Substitutions in an antibody Fv against a Yersinia fimbrial protein

The target was a fimbrial protein from Yersinia: MMIRGIKRYAGVSLLFLSMALPPEAGAATSDTATIEVTLINNQPTCSLGFNGSNAASLNYDLGVISDGRKTHAPFTVDITCQGNTPVKTALKAKNQNGSLVAGNDIMVLPIDGNAGSSGPLLWLENNGKSVMLTGNDTDAFCIQTGINNSCHLSPVTEVSTSDPRGQISATIRFDVVYPA

The starting Fv, numbered sequentially along each chain, was: VH: EVKLHQSGAELVNPGASVKISCKAPGYEPPSHYMEWVKQRPGHGLEWIGEISTYSGRTNYNEKFKDKATFTADTSSNTAYMQLSSLTSDDSAVYYCAKLSDHYWGQGTTVTVSS VL: DIELTQSPSSMYASLGERVTITCKASQDIFETLNWFQQKPGKSPKTLIYHASNLFDGVPSRFSGSGSGQDYSLIISSLEFEDMGIYYCLQGVETPQTFGGGTKLELK

Here is the predicted structure of the unmutated complex.
């Protein structure tokens, strides 16, 4: 059982030097849009990480989840910007592998890789409020202005005795949003 | 502060049942749970349990699992709590709340005569 | 079940005094703790959510702090309308549990 985030660098990625290696299995590839270029950008470059590291993904192990509703230990998505100028940032999150229900903030988790019909359920909370898992910029959360911005997210599970047994996993992608 | 509307006070005989309703306003807050809380004079607040208005799933405090039954009617934004086999210990004020949205009902006083 | 030990169970305080009420959880609750105020004959109302967030419309003299197992509600300068009973509630797992309450009286 794992929650997985995908780190995204802010700004124009004209300098995607990289290379090359194909993405590992299970990662969605992004097409690199080649955008011209002409950017003279006054905004600081920011990088993303999990739990105070610069890791591009996090495998969050929920362990064996049991009947009831439970909030799990939080993890952080950290946004580190270069320079001494505060940057206004937010996060958005997108469900990659489950079904969204309710107000688009709750995932029904796949069991043994198959989409379930009614549960178990997973959502994320930031500052006591559930976050939307749509990936839409308008559903961004954790708006902060600083040099080092950090978003605390707590996974919440709900399991019923009627839920099917099996291996469950969730994959969630995070991206930085720069609000006006 | 009262955003949830509960049914009125009940005076009932021991062994009877009551059903308390709790109607949310005409908009849907982000929270999908309705919580139920008991308060006897001098005993503070006790969480009875919750029902998800999305899924109908319930989580009961073990102390109340044989006493309370939750249902919800999503088409009317109304949740219900039925209390069964009433005794004098069930005499209390009962609240519904959407705790994540910070809404509380006005309370329903249940008095079990005897 | 997670126990919340709220202290003190009652207290007297003077107008303008700084008041601190504590809530200790039997385990880490990851700041998933709310504070409520209840006046006689009224429903509880939220003061603080998620340990430290002031709910809209609550006076700025109220604040919350804490992490792990140890949490506090602070009234920086007591006013007459602050008399009542204060409760903490953990929402980290079911069954949710309230603290025993703190009755705050003027004197």
């Amino acid at each position: 059982m794992m929650i997985r985030g995908i780190k995204r660098y802010a700004g124009v990625s004209l300098l995607f030097l990289s290379m090359a290696l194909p993405p590992e299995a299970g990662a969605a590839t992004s097409d690199t849009a080649t955008i011209e270029v002409t950017l003279i950008n006054n905004q600081p470059t920011c990088s993303l990480g999990f739990n105070g590291s610069n890791a591009a993904s996090l495998n969050y192990d929920l362990g064996v989840i049991s009947d009831g509703r439970k909030t799990h230990a939080p993890f952080t998505v950290d946004i580190t910007c270069q320079g001494n100028t505060p940057v206004k940032t937010a996060l958005k999150a997108k469900n990659q592998n489950g079904s969204l229900v309710a107000g688009n903030d709750i995932m029904v988790l796949p069991i043994d890789g198959n989409a379930g019909s009614s549960g178990p359920l997973l959502w994320l909370e930031n500052n006591g409020k559930s976050v939307m898992l749509t990936g839409n910029d308008t559903d961004a959360f954790c708006i902060q202005t600083g040099i080092n911005n950090s978003c605390h997210l707590s996974p919440v599970t709900e399991v019923s005795t009627s839920d099917p047994r099996g291996q469950i996993s969730a994959t969630i992608r995070f991206d930085v949003v720069y609000p006006a | 502060e009262v955003k949830l509307h509960q049914s009125g006070a009940e005076l009932v005989n021991p062994g009877a049942s009551v059903k308390i309703s709790c109607k949310a306003p005409g908009y849907e807050p982000p929270s999908h749970y309705m919580e139920w809380v008991k308060q006897r004079p001098g005993h503070g607040l006790e969480w009875i349990g919750e029902i998800s208005t999305y899924s109908g799933r319930t989580n009961y405090n073990e102390k109340f699992k044989d006493k309370a039954t939750f249902t919800a009617d999503t088409s009317s934004n109304t949740a219900y709590m039925q209390l069964s086999s009433l005794t004098s210990d069930d005499s209390a004020v009962y609240y519904c709340a959407k705790l994540s949205d910070h809404y509380w009902g006005q309370g329903t006083t249940v008095t079990v005569s005897s | 079940d997670i126990e919340l030990t709220q202290s003190p169970s009652s207290m007297y305080a003077s107008l303008g005094e700084r008041v601190t009420i504590t809530c200790k959880a039997s385990q880490d609750i990851f700041e998933t703790l709310n504070w409520f105020q209840q006046k006689p004959g009224k429903s509880p109302k939220t003061l603080i959510y998620h340990a430290s967030n002031l709910f809209d419309g609550v006076p700025s003299r109220f604040s919350g702090s804490g992490s792990g197992q140890d949490y506090s509600l602070i009234i920086s300068s007591l006013e007459f309308e602050d008399m009542g009973i204060y409760y903490c509630l953990q929402g980290v797992e079911t069954p949710q549990t309230f603290g025993g309450g703190t009755k705050l009286e003027l004197k």

All the structures and binding outcomes here were computed, not measured.

The first mutant changed light Phe30 to Val and light His50 to Ser. The phenylalanine had rested against the target's His72, Ala73 and Pro74, and the histidine against its Asn127 and Gly128. This mutant ranked lower than the starting design. Light Val30 reached only Ala73, and light Ser50 hardly met the target, so the smaller side chains probably left useful surface uncovered.

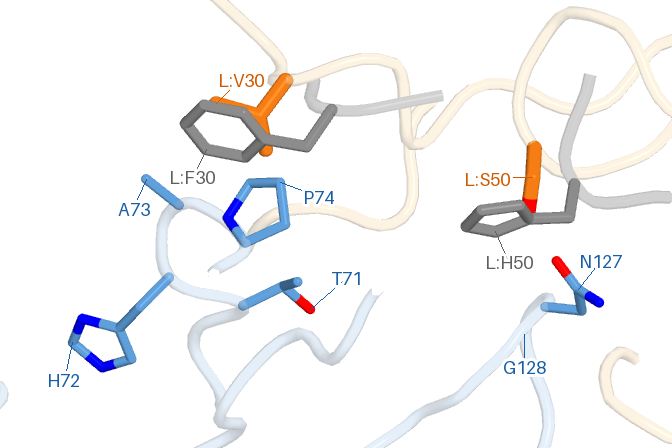
Light Phe30 to Val and light His50 to Ser near the target's His72, Pro74 and Asn127, with old side chains gray, new ones orange and target residues blue. Dashes in these pictures mark polar contacts in a single prediction; the description keeps to bonds found in a majority of the models.

Next came heavy Glu50 to Leu, heavy Arg57 to Tyr and light Phe30 to Tyr. The glutamate had formed a salt bridge with the target's Arg69. The arginine had formed one with Asp163, while also contacting Ser118, Leu121 and Glu158. The mutant was expected to be a much weaker binder. Light Tyr30 kept the old ring's contacts, but heavy Leu50 found no stable partner and heavy Tyr57 merely lay against the target's Glu158 and Ser160. The lost charge pairing seemed the likeliest cause.

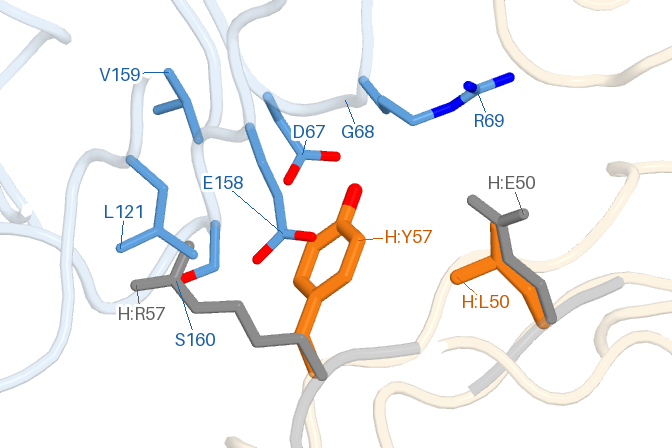
Heavy Arg57 to Tyr and heavy Glu50 to Leu, with the target's Arg69, Glu158 and Ser160.

Another mutant took light Phe30 to Ser, at the target's His72–Pro74 patch, and light Tyr49 to Ser, at a framework position that only grazed Asn127. It ranked far lower. Light Ser30 touched just Ala73, and light Ser49 made no lasting contact. Light His50 also came off the target's Asn127 and Gly128, and light Gly91 lost its hydrogen bond to Arg69. Perhaps the tyrosine had been supporting its neighbours.

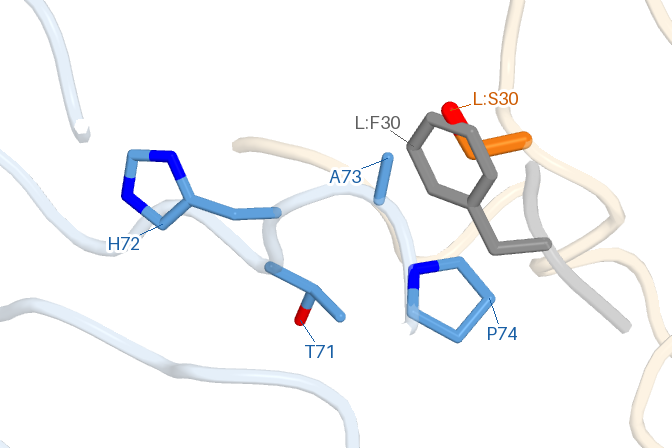
Light Phe30 to Ser beside the target's His72, Ala73 and Pro74.

Light Phe30 to Ile was then combined with light Gly91 to Lys and light Glu93 to Ile. Alongside the ring's patch, the glycine backbone had bonded to the target's Arg69, and the glutamate had leaned on Lys70. A weaker binder was predicted. Light Ile93 still met Lys70, but light Ile30 shifted to the target's Thr71 and His72. Light Lys91 bonded to Thr71 through its backbone and brought a positive charge near Arg69, where repulsion was plausible.

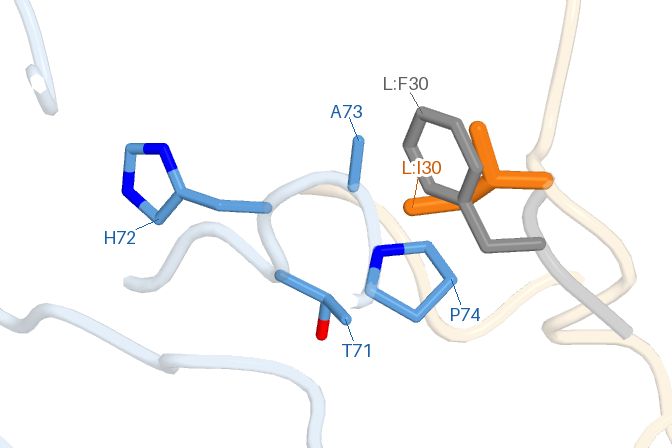
Light Phe30 to Ile with the target's Thr71, His72, Ala73 and Pro74.

In the light chain's third binding loop, light Val92 to Tyr was paired with light Thr94 to Asp. The old residues had made backbone-to-backbone hydrogen bonds with the target's Thr71 and Arg69, respectively. This pair ranked far lower. The mutant could not be placed reliably on the target, so its contacts were unknown. One or both side chains may have disturbed that close backbone pairing.

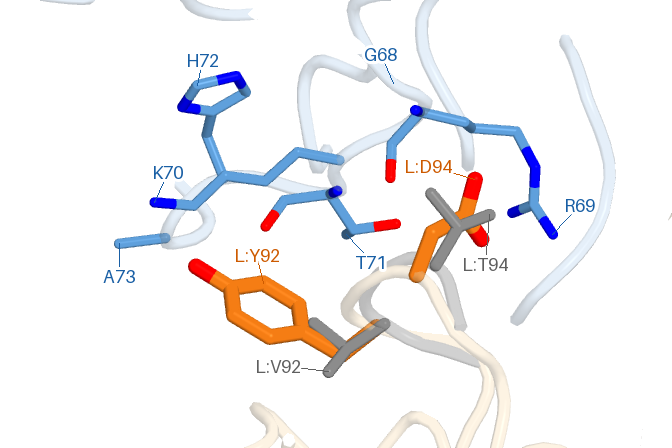
Light Val92 to Tyr and light Thr94 to Asp, overlaid on the starting pose near the target's Arg69, Lys70 and Thr71.

Over on the other chain, the substitutions were heavy Pro30 to Asn and heavy Arg57 to Lys. The proline had no regular partner, while the arginine had been paired with the target's Asp163. The result was expected to be a stronger binder and became the current lead. Heavy Asn30 hydrogen-bonded to the target's Ser130. Heavy Lys57 formed its salt bridge with Asp67 instead and lay along Glu158 and Ser160, and heavy Ser55 gained a bond to Glu158. These polar gains apparently outweighed some contact lost by light Glu93 and Thr94, though neither substitution could be credited alone.

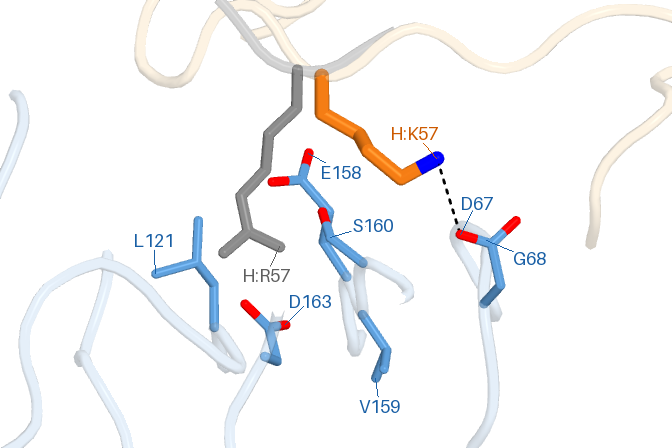
Heavy Arg57 to Lys among the target's Asp67, Glu158, Ser160 and Asp163.

To that lead were added heavy His32 to Met, heavy Ser52 to Asn and heavy Asn59 to Ser. The histidine had bonded to the target's Asp105 and nestled against Ile106 and Trp123. The serine had only brushed Glu158, and the asparagine Gly68 and Arg69. The ranking fell sharply. Heavy Asn52 bonded to Glu158 and a few contacts appeared elsewhere, but heavy Met32 kept only Ile106, heavy Ser59 lost touch, and the light chain's hold on Arg69 loosened. Methionine probably could not replace a ring that both packed and hydrogen-bonded.

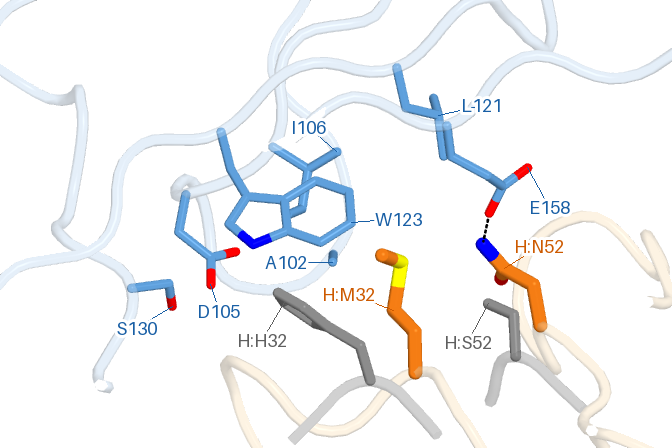
Heavy His32 to Met and heavy Ser52 to Asn, with the target's Asp105, Ile106, Trp123 and Glu158.

Heavy Ser52 to Asn appeared again, now with heavy Lys57 to Arg and light Phe30 to Gly. These positions had sat, in turn, at the target's Glu158, Asp67 and His72–Pro74. The mutant ranked below the current lead. Heavy Asn52 again bonded to Glu158, and heavy Arg57 made salt bridges with Glu158 and Asp163, but light Gly30 had no steady contact. The new polar links may not have repaid the loss of the ring and the Asp67 pairing.

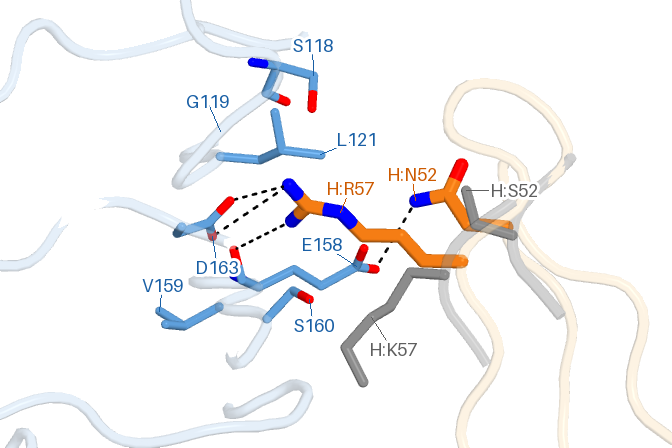
Heavy Lys57 to Arg and heavy Ser52 to Asn near the target's Ser118, Glu158 and Asp163.

The next mutant carried light Asn53 to Ile, light Val92 to Thr and light Gln96 to Ser. The asparagine had hydrogen-bonded to the target's Asn127, the valine had paired backbones with Thr71, and the glutamine had scarcely reached Arg69. It ranked higher, and all three substitutions went forward in the current lead. Light Ile53 packed against Asn127, light Thr92 added a bond to Thr71, and light Ser96 bonded to Arg69. Light Glu93 and Thr94 also regained their lost contacts. Small hydroxyl side chains seemed to suit the loop facing this polar strand.

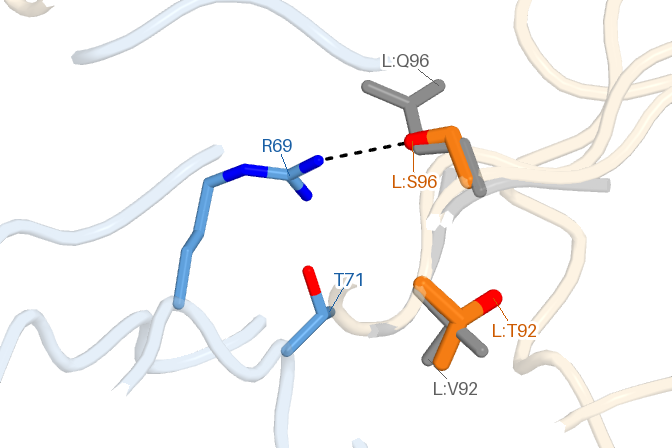
Light Val92 to Thr and light Gln96 to Ser beside the target's Arg69 and Thr71.

Then came heavy Pro29 to Gly, light Ile53 to Gln and light Ser96 to Gln. The proline had skimmed the target's Met132, while the other two had engaged Asn127 and Arg69. This was expected to be a weaker binder. Heavy Gly29 and light Gln53 held no contact, light Gln96 barely reached Arg69, and heavy His32 left the target's Trp123. That fitted a useful role for the serine's bond, without isolating it.

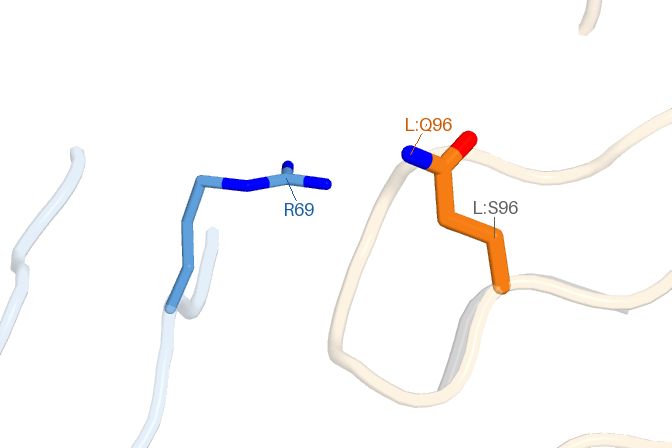
Light Ser96 to Gln next to the target's Arg69.

Light Ile53 to Tyr, light Gly91 to Trp and light Thr94 to Met followed. The isoleucine had touched the target's Asn127, and both other residues had hydrogen-bonded to Arg69. The combination ranked lower. Light Tyr53 added a bond to Asn127, and light Trp91 reached Thr71 and Gly128. However, light Met94 lay against Gly68 and Arg69 without the threonine's hydrogen bonds, and light Thr92 lost one to Thr71. Extra bulk had probably come at the expense of backbone pairing.

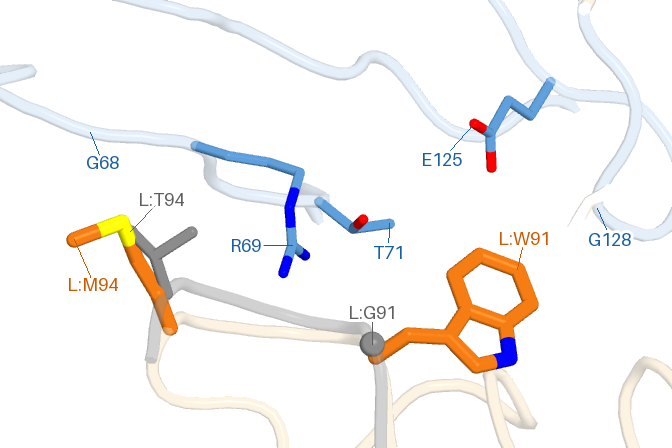
Light Gly91 to Trp and light Thr94 to Met, with the target's Arg69, Thr71 and Gly128.

Heavy His32 to Phe was tried with heavy Ser52 to Lys. The histidine had engaged the target's Asp105, Ile106 and Trp123, and the serine had sat at the edge of Glu158. The prediction was for a weaker binder. Heavy Phe32 kept none of those contacts, and heavy Lys52 settled against the target's Leu121. Heavy Asn30 and Ser55 lost their hydrogen bonds too. An aromatic ring without histidine's nitrogens appeared to be insufficient here.

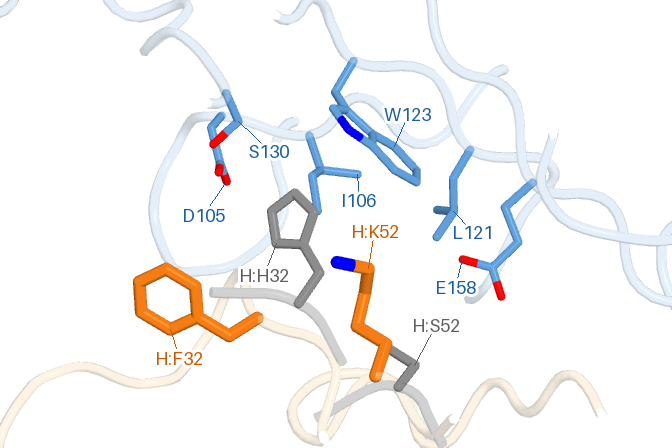
Heavy His32 to Phe and heavy Ser52 to Lys near the target's Asp105, Leu121 and Trp123.

A further mutant joined heavy Asn59 to Met with light Thr92 to Leu. The asparagine had lightly touched the target's Gly68 and Arg69, and the threonine had bonded to Thr71. It ranked far below the current lead. Heavy Met59 packed against Gly68 and Arg69, and light Leu92 kept the Thr71 bonds. Light Phe30 left the target's His72 and light Thr94 lost a bond to Arg69, but the contacts did not explain so large a drop.

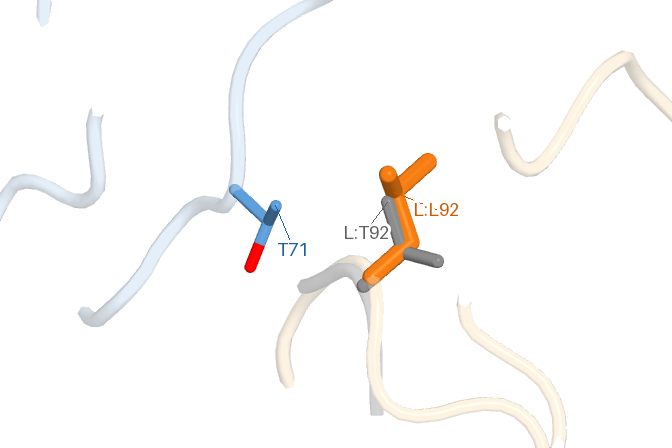
Light Thr92 to Leu beside the target's Thr71.

Heavy Tyr54 to Trp came with light Thr92 to Asn. The tyrosine had covered the target's hydrophobic Val101, Ala102 and Leu121, and the threonine had held Thr71. A lower ranking resulted. Heavy Trp54 covered the same residues, while light Asn92 kept only the backbone pairing and heavy Ser55 lost its bond to the target's Glu158. The larger ring seemingly offered little to offset these losses.

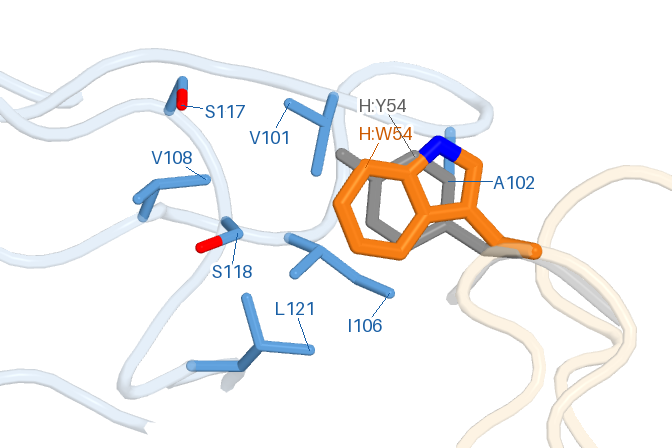
Heavy Tyr54 to Trp against the target's Val101, Ala102 and Leu121.

Heavy Pro29 to Tyr, heavy Lys57 to Tyr and light Gly91 to Arg were then combined. The proline had been near the target's Met132, the lysine paired with Asp67, and the glycine bonded to Arg69. This mutant was expected to be a much weaker binder. Heavy Tyr29 found no partner, and heavy Tyr57 lay along the target's Glu158, Val159 and Ser160 with no salt bridge. Light Arg91 made backbone bonds but set its charge beside Arg69, and nearby light-chain contacts slipped. Poor charge matching on both chains probably contributed.

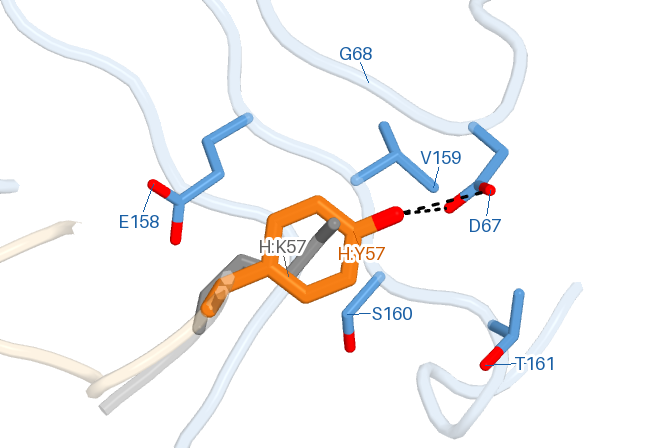
Heavy Lys57 to Tyr with the target's Asp67, Glu158, Val159 and Ser160.

The best design overall was therefore the lead carrying heavy Asn30 and Lys57 with light Ile53, Thr92 and Ser96. It ranked higher than the start, and its interface was predicted with confidence: VH: EVKLHQSGAELVNPGASVKISCKAPGYEPNSHYMEWVKQRPGHGLEWIGEISTYSGKTNYNEKFKDKATFTADTSSNTAYMQLSSLTSDDSAVYYCAKLSDHYWGQGTTVTVSS VL: DIELTQSPSSMYASLGERVTITCKASQDIFETLNWFQQKPGKSPKTLIYHASILFDGVPSRFSGSGSGQDYSLIISSLEFEDMGIYYCLQGTETPSTFGGGTKLELK

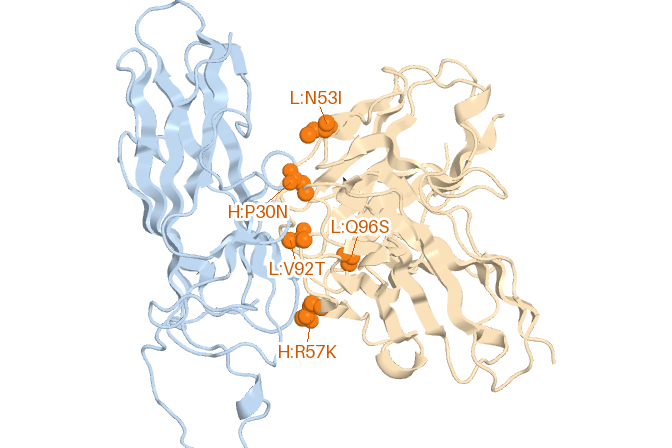
The final complex, with the target pale blue, the binder pale orange and side chains that differ from the start as orange spheres.

So what did this target want? Since substitutions always came in groups, the lessons were inferences. The predictions favored surrounding the target's Arg69 with an acid at heavy 50, tyrosine at heavy 33 and a small hydroxyl at light 96. They favored glycine at light 91 and threonines at light 92 and 94, whose backbones bonded to the target's Arg69–Thr71 strand. On the acidic side, they favored a positive charge at heavy 57, with lysine reaching the target's Asp67, and hydrogen-bonding side chains at heavy 55 for Glu158 and heavy 30 for Ser130.

Rings carried much of the rest: light Phe30 on the target's His72–Pro74, heavy Tyr54 on Val101, Ala102 and Leu121, heavy His32 at Asp105, Ile106 and Trp123, and light His50 beside light Ile53 at Asn127. The predictions argued against shrinking the light-chain rings, replacing heavy His32 with a nonpolar residue, giving up salt bridges, crowding light 91 to 94, or placing another positive charge next to the target's Arg69.